# Fv design against 3-methylmercaptopropionyl-CoA ligase

A tryptophan in a loop, next to a lysine, is the most distinctive residue of this site on bacterial 3-methylmercaptopropionyl-CoA ligase. The binder was an antibody Fv. All structures and outcomes here were computed, with no measured affinities behind them.

Target sequence: MIISGGENVYSAEVELALLKHPDIAMAAVVGAPDEKWGERVTALIVPKQGAALTEGEIQSHCRELLAGYKVPKTVLFEAALPLTPSGKVQKGPLRERLRHQ

Starting Fv: VH: QVQLQQPGTELVNPGASLKMSCKTSGYDFSFSHTHWVKQTPGQGLEWIGAILPVLGLISYSQKFKGKATLTTDTSSSTAYMQLSSLTSEDSAVYYCARSKKQSLRYWGQGTSVTVSS VL: QIVLTQSPSSLAVSVGEKVTLSCKSSQSLYLDFFEENYLAWYQQKSGRSPKLLLHWASTRASGVPDRFTGSGSGTDFTLTISSVKAEDLAVYYCQQSYTDVWTFGGGTKLEIK

Co-folded model of the target and the binder:
């Protein structure tokens, strides 16, 4: 659970909304440190091969499905995401990377 | 053709519980929030709460915590609301609705509940 | 929770008149990051379910006539009917979706003389 601007954001809800987009292959949602929000809702997206996605397009898609405070304010595009042996995305490495940016 | 179907009327005794249904079709029920709204004669609309079936996430208005319980049966695409400890103040029309773009785009026809004295 | 106050509580107008309905919020409904207001307007005719007119304060829902327009931002919002028709006899509600806990205004009853 992410707390952004004092509001609770469940990463699973945001991830499910993201995965309804036909050009997204994988998605992970984490909170990153943010001076204004406490935590900033951050989406890390693996596009499907050949897809040309932008942050604005991802945010517009999410705005149709989610309350505004849940919509990712940062969208990062990745070639791959770190996985557990069971195939789940490992969020620890992603949070650690975002701490140093 | 999105549809939300509700029973038309319910007559119930004070102190009882009532579980009412909202049977849906024409959309992805599991991925959609189902909202419940109360309307008392001579008063406006009151939001009760919403449920997202796929994650079991529920939000309630503070006024209805302890009064209303939201559940779903995803196999039948049906949402339920149970009202407990009924009094005459619970006599109202109760709507279910599906949200889209953070607004209530599709509404059921409403269930008219009368709590007899 | 966010309180929405609608005014007037009722009014009566003649066909063809312009009508302006107010909705005021106890806190801002404006999200500056996306430049949007999380407010909707509904029409409810007697004996029927509410019908969505506008979402995001000013965007008409599909099939809603263009005589219905929404304006305002932050805490003050207006629904305007540019030329009232007899079929517009209804109660009009505003509703906020800024948080996970939604609320409605008290409604404005529009009557036709």
């Amino acid at each position: 659970m992410i707390i952004s601007g004092g509001e609770n954001v469940y990463s699973a809800e945001v991830e499910l909304a993201l995965l309804k987009h036909p050009d997204i292959a994988m998605a992970a949602v984490v909170g990153a440190p943010d001076e204004k929000w406490g935590e900033r809702v951050t989406a890390l997206i693996v596009p499907k091969q050949g897809a040309a996605l932008t942050e604005g397009e991802i945010q517009s898609h999410c705005r149709e499905l989610l309350a505004g405070y849940k919509v990712p304010k940062t969208v990062l595009f990745e070639a791959a995401l770190p996985l557990t042996p069971s195939g789940k995305v490992q969020k620890g490495p992603l949070r650690e990377r975002l701490r140093h940016q | 053709q999105v549809q939300l179907q509700q029973p038309g009327t319910e007559l119930v005794n004070p102190g009882a519980s009532l579980k009412m249904s909202c049977k849906t079709s024409g959309y992805d029920f599991s991925f959609s929030h189902t909202h419940w709204v109360k309307q008392t004669p001579g008063q406006g609309l009151e939001w009760i709460g919403a449920i997202l079936p796929v994650l079991g996430l529920i939000s309630y208005s503070q006024k209805f915590k302890g009064k209303a319980t939201l559940t779903t049966d995803t196999s039948s695409s049906t949402a339920y609301m149970q009202l407990s400890s009924l009094t005459s103040e619970d006599s109202a029309v109760y709507y279910c609705a599906r949200s889209k773009k953070q607004s209530l785009r599709y509404w059921g026809q409403g269930t008219s509940v009368t709590v007899s004295s | 929770q966010i309180v929405l106050t609608q005014s007037p509580s009722s009014l009566a107008v003649s066909v063809g008149e312009k009508v302006t309905l107010s909705c005021k919020s106890s806190q801002s409904l404006y999200l500056d990051f996306f430049e949007e207001n999380y407010l909707a307007w509904y029409q409810q005719k007697s004996g029927r379910s509410p019908k969505l007119l506008l979402h995001w304060a000013s965007t008409r829902a599909s099939g809603v006539p263009d005589r219905f327009t929404g304006s305002g931002s932050g805490t003050d919002f207006t629904l305007t009917i540019s030329s009232v028709k007899a079929e517009d006899l209804a109660v009009y509600y505003c509703q906020q979706s800024y948080t996970d806990v939604w609320t409605f205004g008290g409604g404005t009853k529009l009557e036709i003389k």

Numbering is sequential along each chain. Binder residues are marked VH or VL, and unmarked residues belong to the target. Each trial edited the incumbent, the best design so far, and was compared with it.

At the start, VH lay against the helix carrying E13, L16 and K20 and reached E64 through CDR-H3. CDR-L1 of VL spanned K36, R63, G68, V71 and K73.

## Trial 1

VL F33→Y with VL F34→S ranked worse. These CDR-L1 rings had rested on K73 and on Q59, R63 and V71, respectively. The variant had no reliable pose, so the cost could not be traced to either the added hydroxyl or the missing ring.

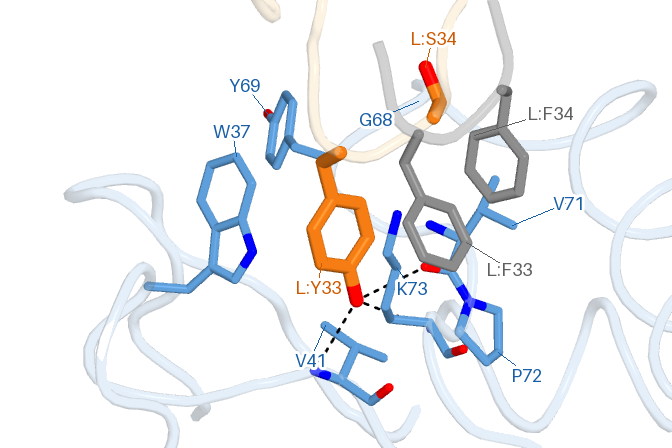
VL F33→Y and VL F34→S near V71 and K73, with old side chains gray, new ones orange and target residues blue. Only one of the repeated predictions is pictured each time, with dashes for its possible hydrogen bonds; the text counts only contacts that most of the models share.

## Trial 2

VH K101→N left predicted binding unchanged. The CDR-H3 lysine had lain against E64, with a hydrogen bond between their backbones. Asparagine only grazed E64, suggesting that this contact contributed little. The lysine stayed.

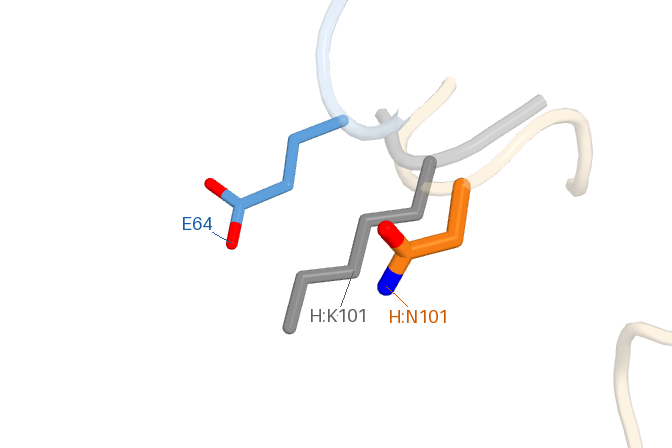
VH K101→N beside E64.

## Trial 3

VH Q102→D was predicted to be tolerated but was not kept. This CDR-H3 position traded contact with L66 and A67 for a salt bridge to R63. Possibly offsetting that, VH K101 lost its backbone hydrogen bond and VL D100 came near the like-charged E7.

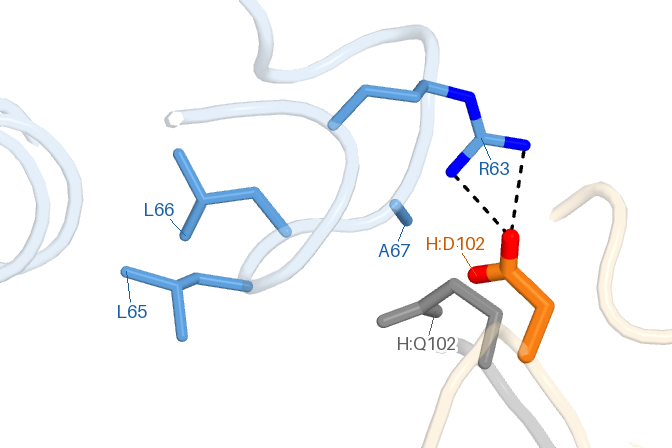
VH Q102→D with R63, L66 and A67.

## Trial 4

VH F31→W ranked far better and became the incumbent. The CDR-H1 phenylalanine had touched L16 and K20, whereas tryptophan met K20, H61 and L65 in a shifted pose. VH H33 and VH L52 also settled against L65, with the histidine hydrogen-bonding to its backbone. The larger ring's reach across two helices apparently outweighed losses that included the salt bridge from VH D28 to K20.

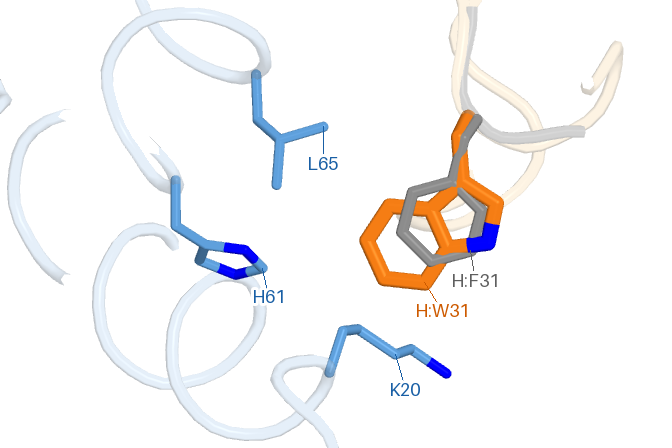
VH F31→W with K20, H61 and L65, the old binder laid onto the new pose.

## Trial 5

Together, VH V54→T and VL F34→L were expected to reduce affinity. In CDR-H2, valine had leaned on K20, which the more polar threonine hardly reached. Leucine kept the phenylalanine's contact with V71 but not with R63. Either loss of nonpolar contact could have been responsible.

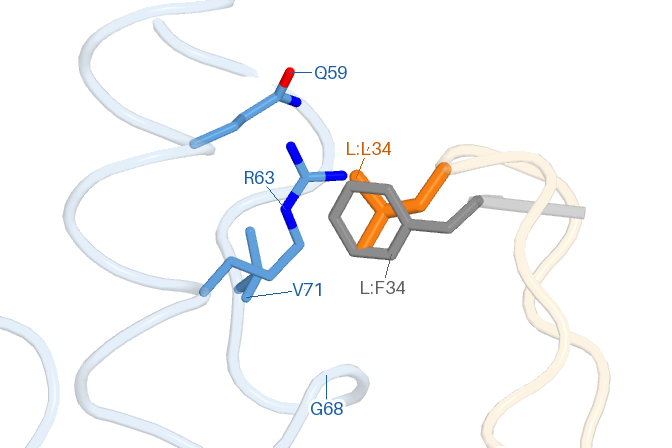
VL F34→L with R63 and V71.

## Trial 6

Predicted binding improved with VL F33→L, which was carried forward. Phenylalanine had touched W37, Q59 and K73, while leucine sat on V71 and K73. VL D32 gained contact with W37, VL F34 with Q59 and VL W56 with R63, although VL E36 lost its salt bridge to R63. The smaller side chain may have let its neighbours fit more closely.

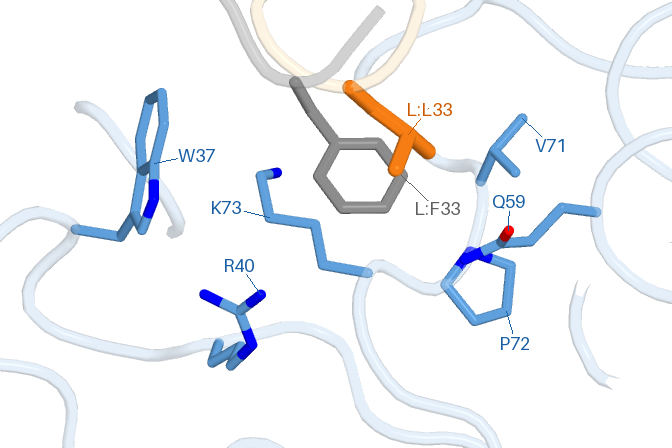
VL F33→L among W37, Q59, V71 and K73.

## Trial 7

VL D32→E made no appreciable difference to the ranking and was not kept. Both acids formed a salt bridge with K36 and lay against W37, so the extra methylene was evidently accommodated.

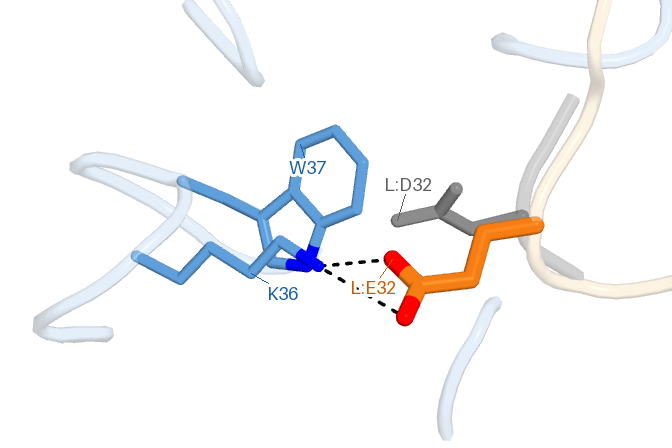
VL D32→E beside K36 and W37.

## Trial 8

VH Q102→R with VL D32→Q was predicted to be tolerated, and the incumbent stood. Arginine rested on A67, giving up hydrogen bonds to E64 and the R63 backbone. VL Q32 replaced the K36 salt bridge with a hydrogen bond and still touched W37. Unless the edits cancelled out, neither original interaction was essential.

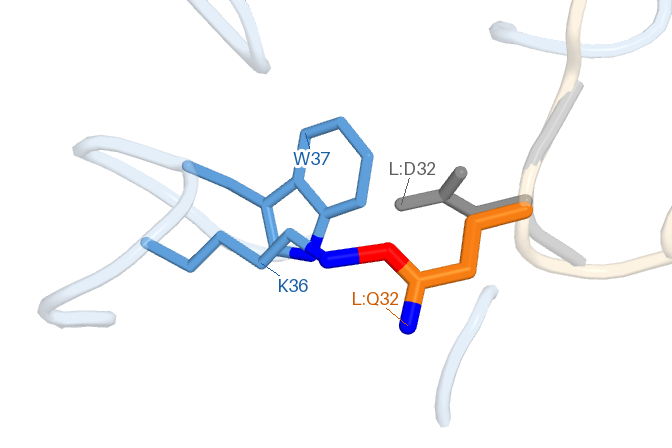
VL D32→Q beside K36 and W37.

## Trial 9

The pair VH W31→M and VL Y98→K was predicted to be severely damaging. Methionine touched L16 and K20, as the starting phenylalanine had, but missed H61 and L65. The pose shifted, and VH H33 and VL-distant VH L52 lost their holds on L65. This resembled a reversal of trial 4, but the CDR-L3 edit may have shared the blame, since lysine scarcely reached Y69, where the tyrosine had rested.

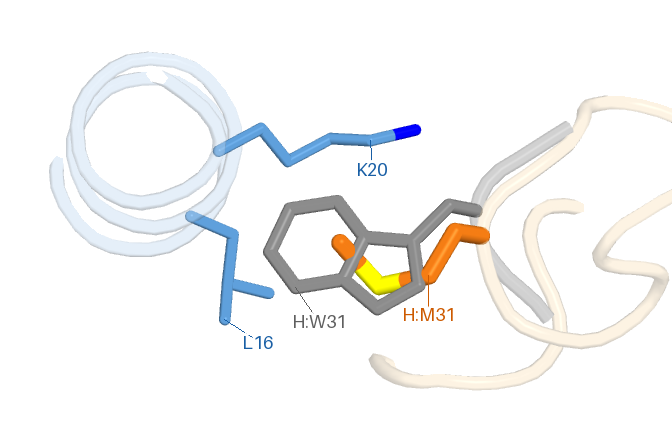
VH W31→M with L16 and K20, the old binder laid onto the new pose.

## Trial 10

VH L55→A with VL F34→Y ranked far worse. The CDR-H2 leucine had covered L16, A17, K20 and L65, and the phenylalanine Q59, R63 and V71. Alanine removed nonpolar bulk and tyrosine added a hydroxyl, but no dependable pose emerged to show which mattered.

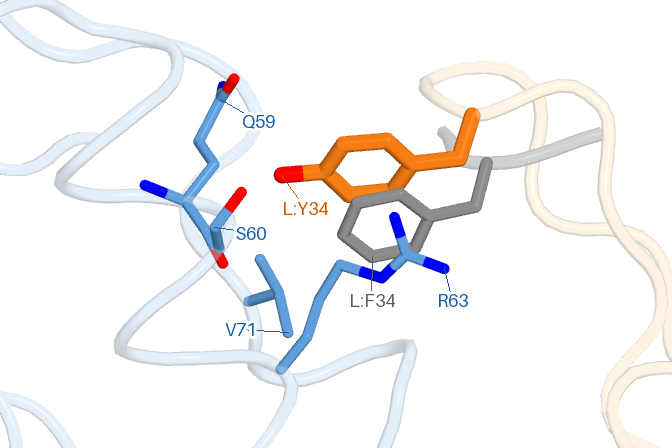
VL F34→Y near Q59, R63 and V71.

## Trial 11

Predicted binding fell sharply with VL L31→Y and VL T99→S. The CDR-L1 leucine had lain on G68 and Y69, and the CDR-L3 threonine on Y69. Tyrosine may have been too bulky, or threonine's methyl may have been needed. The pose was too uncertain to tell.

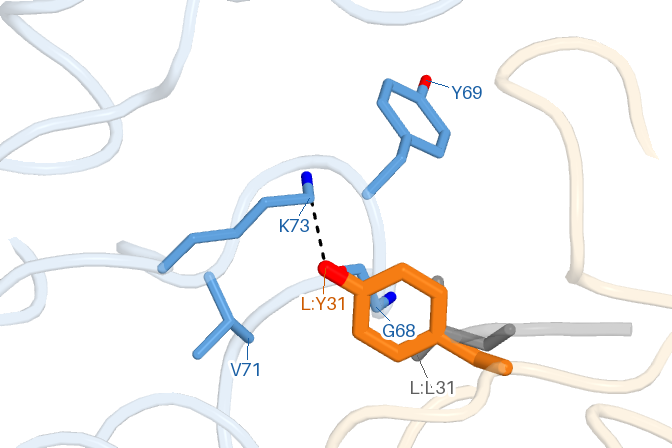
VL L31→Y near G68 and Y69.

## Trial 12

VL L31→I with VL D32→E was predicted to be advantageous, and both edits entered the incumbent. Isoleucine kept contact with G68 but not Y69, glutamate preserved the K36 and W37 contacts, and VL Y38 gained a hydrogen bond to R63. Because glutamate alone had been neutral in trial 7, isoleucine probably supplied the gain, alone or in concert with it. Its branched shape may suit the backbone left exposed by a glycine.

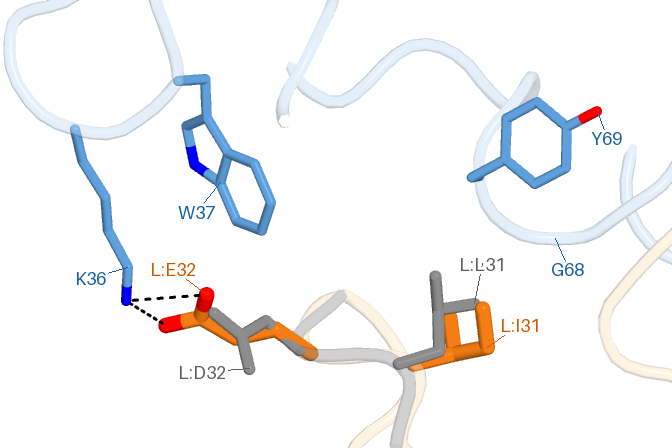
VL L31→I and VL D32→E with K36, W37, G68 and Y69.

## Trial 13

VL E32→W ranked about level with the incumbent, so glutamate remained. Tryptophan gave up the K36 salt bridge but still lay against W37. As in trial 8, a negative charge here appeared dispensable.

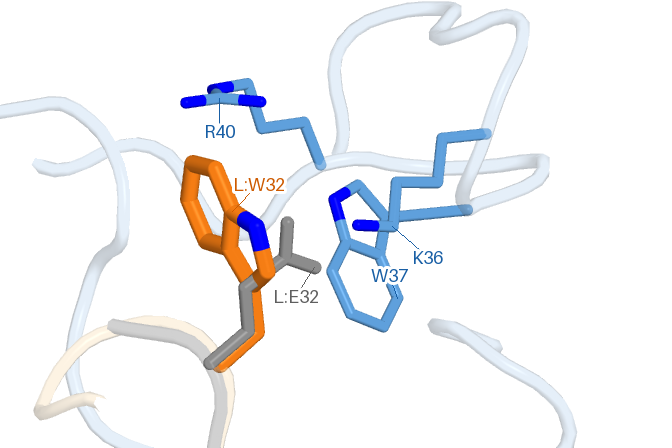
VL E32→W beside K36 and W37.

## Trial 14

VL L33→P was expected to reduce affinity. Leucine had by now spanned Q59, V71 and K73, of which proline retained only K73. Its short reach or constrained backbone probably cost more than new contacts elsewhere repaid, including a hydrogen bond from VL E32 to W37.

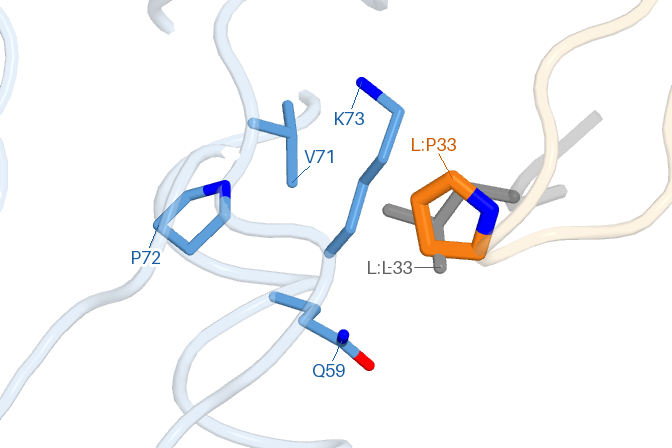
VL L33→P with Q59, V71 and K73.

## Trial 15

With VH L55→H, predicted binding was greatly reduced. Histidine kept the leucine's contacts with L16 and A17 but lost K20. VH H33 also lost its hydrogen bond to the L65 backbone, and VL L33 left K73. A polar ring seemed a poor match for this largely nonpolar helix face.

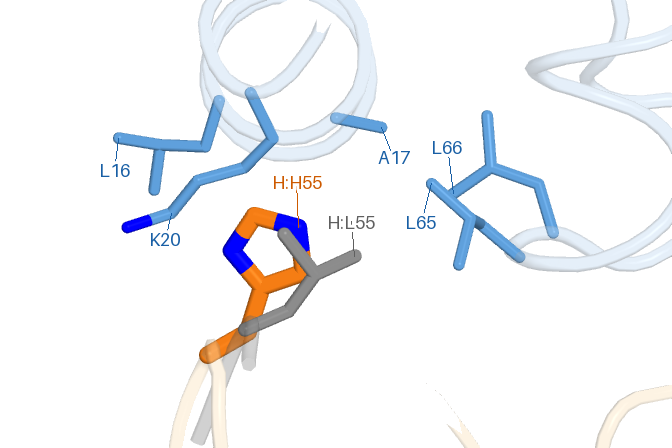
VH L55→H with L16, A17 and K20.

## Trial 16

VL F34→G ranked far worse. The ring had covered Q59, R63 and V71, whereas glycine only brushed R63. Removing the side chain presumably left that patch bare and may have loosened the loop.

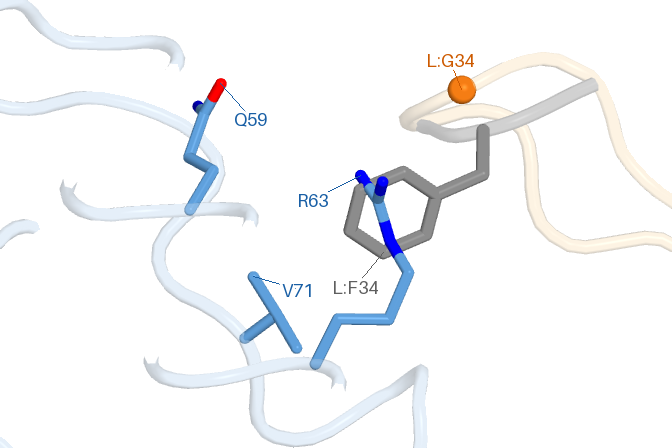
VL F34→G with Q59, R63 and V71.

## Overall best design

The trial 12 design was the overall best and ranked far better than the start, with a confidently predicted interface. It carried VH F31→W, VL L31→I, VL D32→E and VL F33→L.

Final Fv: VH: QVQLQQPGTELVNPGASLKMSCKTSGYDFSWSHTHWVKQTPGQGLEWIGAILPVLGLISYSQKFKGKATLTTDTSSSTAYMQLSSLTSEDSAVYYCARSKKQSLRYWGQGTSVTVSS VL: QIVLTQSPSSLAVSVGEKVTLSCKSSQSLYIELFEENYLAWYQQKSGRSPKLLLHWASTRASGVPDRFTGSGSGTDFTLTISSVKAEDLAVYYCQQSYTDVWTFGGGTKLEIK

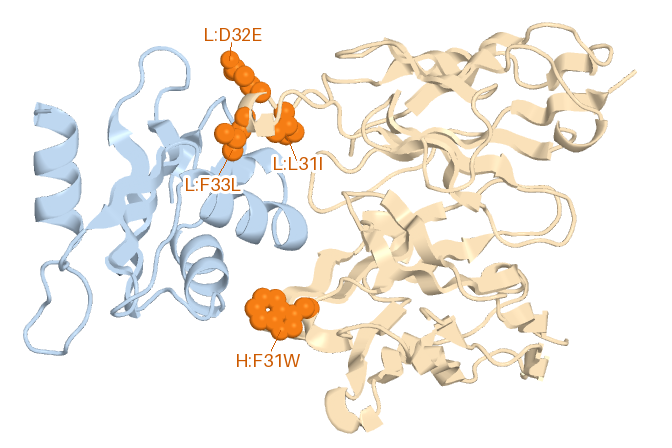
The final complex, target pale blue and binder pale orange, with side chains that differ from the start as orange spheres.

## What the target wants

On the VH side, the predictions favored tryptophan at VH 31 to span K20, H61 and L65, supported by VH H33 at the L65 backbone. VH 55 was best as a nonpolar leucine over L16 and A17.

In CDR-L1, they favored isoleucine at VL 31 against G68, leucine at VL 33 on V71 and K73, and phenylalanine at VL 34 across Q59, R63 and V71. VL 32, VH 101 and VH 102 were permissive, and adding or removing salt bridges at VL 32 or VH 102 brought no clear change.

The predictions argued against histidine at VH 55, proline at VL 33 and glycine at VL 34. Every other replacement of VL F34 also ranked worse, as did methionine at VH 31 and tyrosine at VL 31, though these were tried only in pairs. Overall, well-fitted nonpolar side chains appeared to matter more than charge pairing.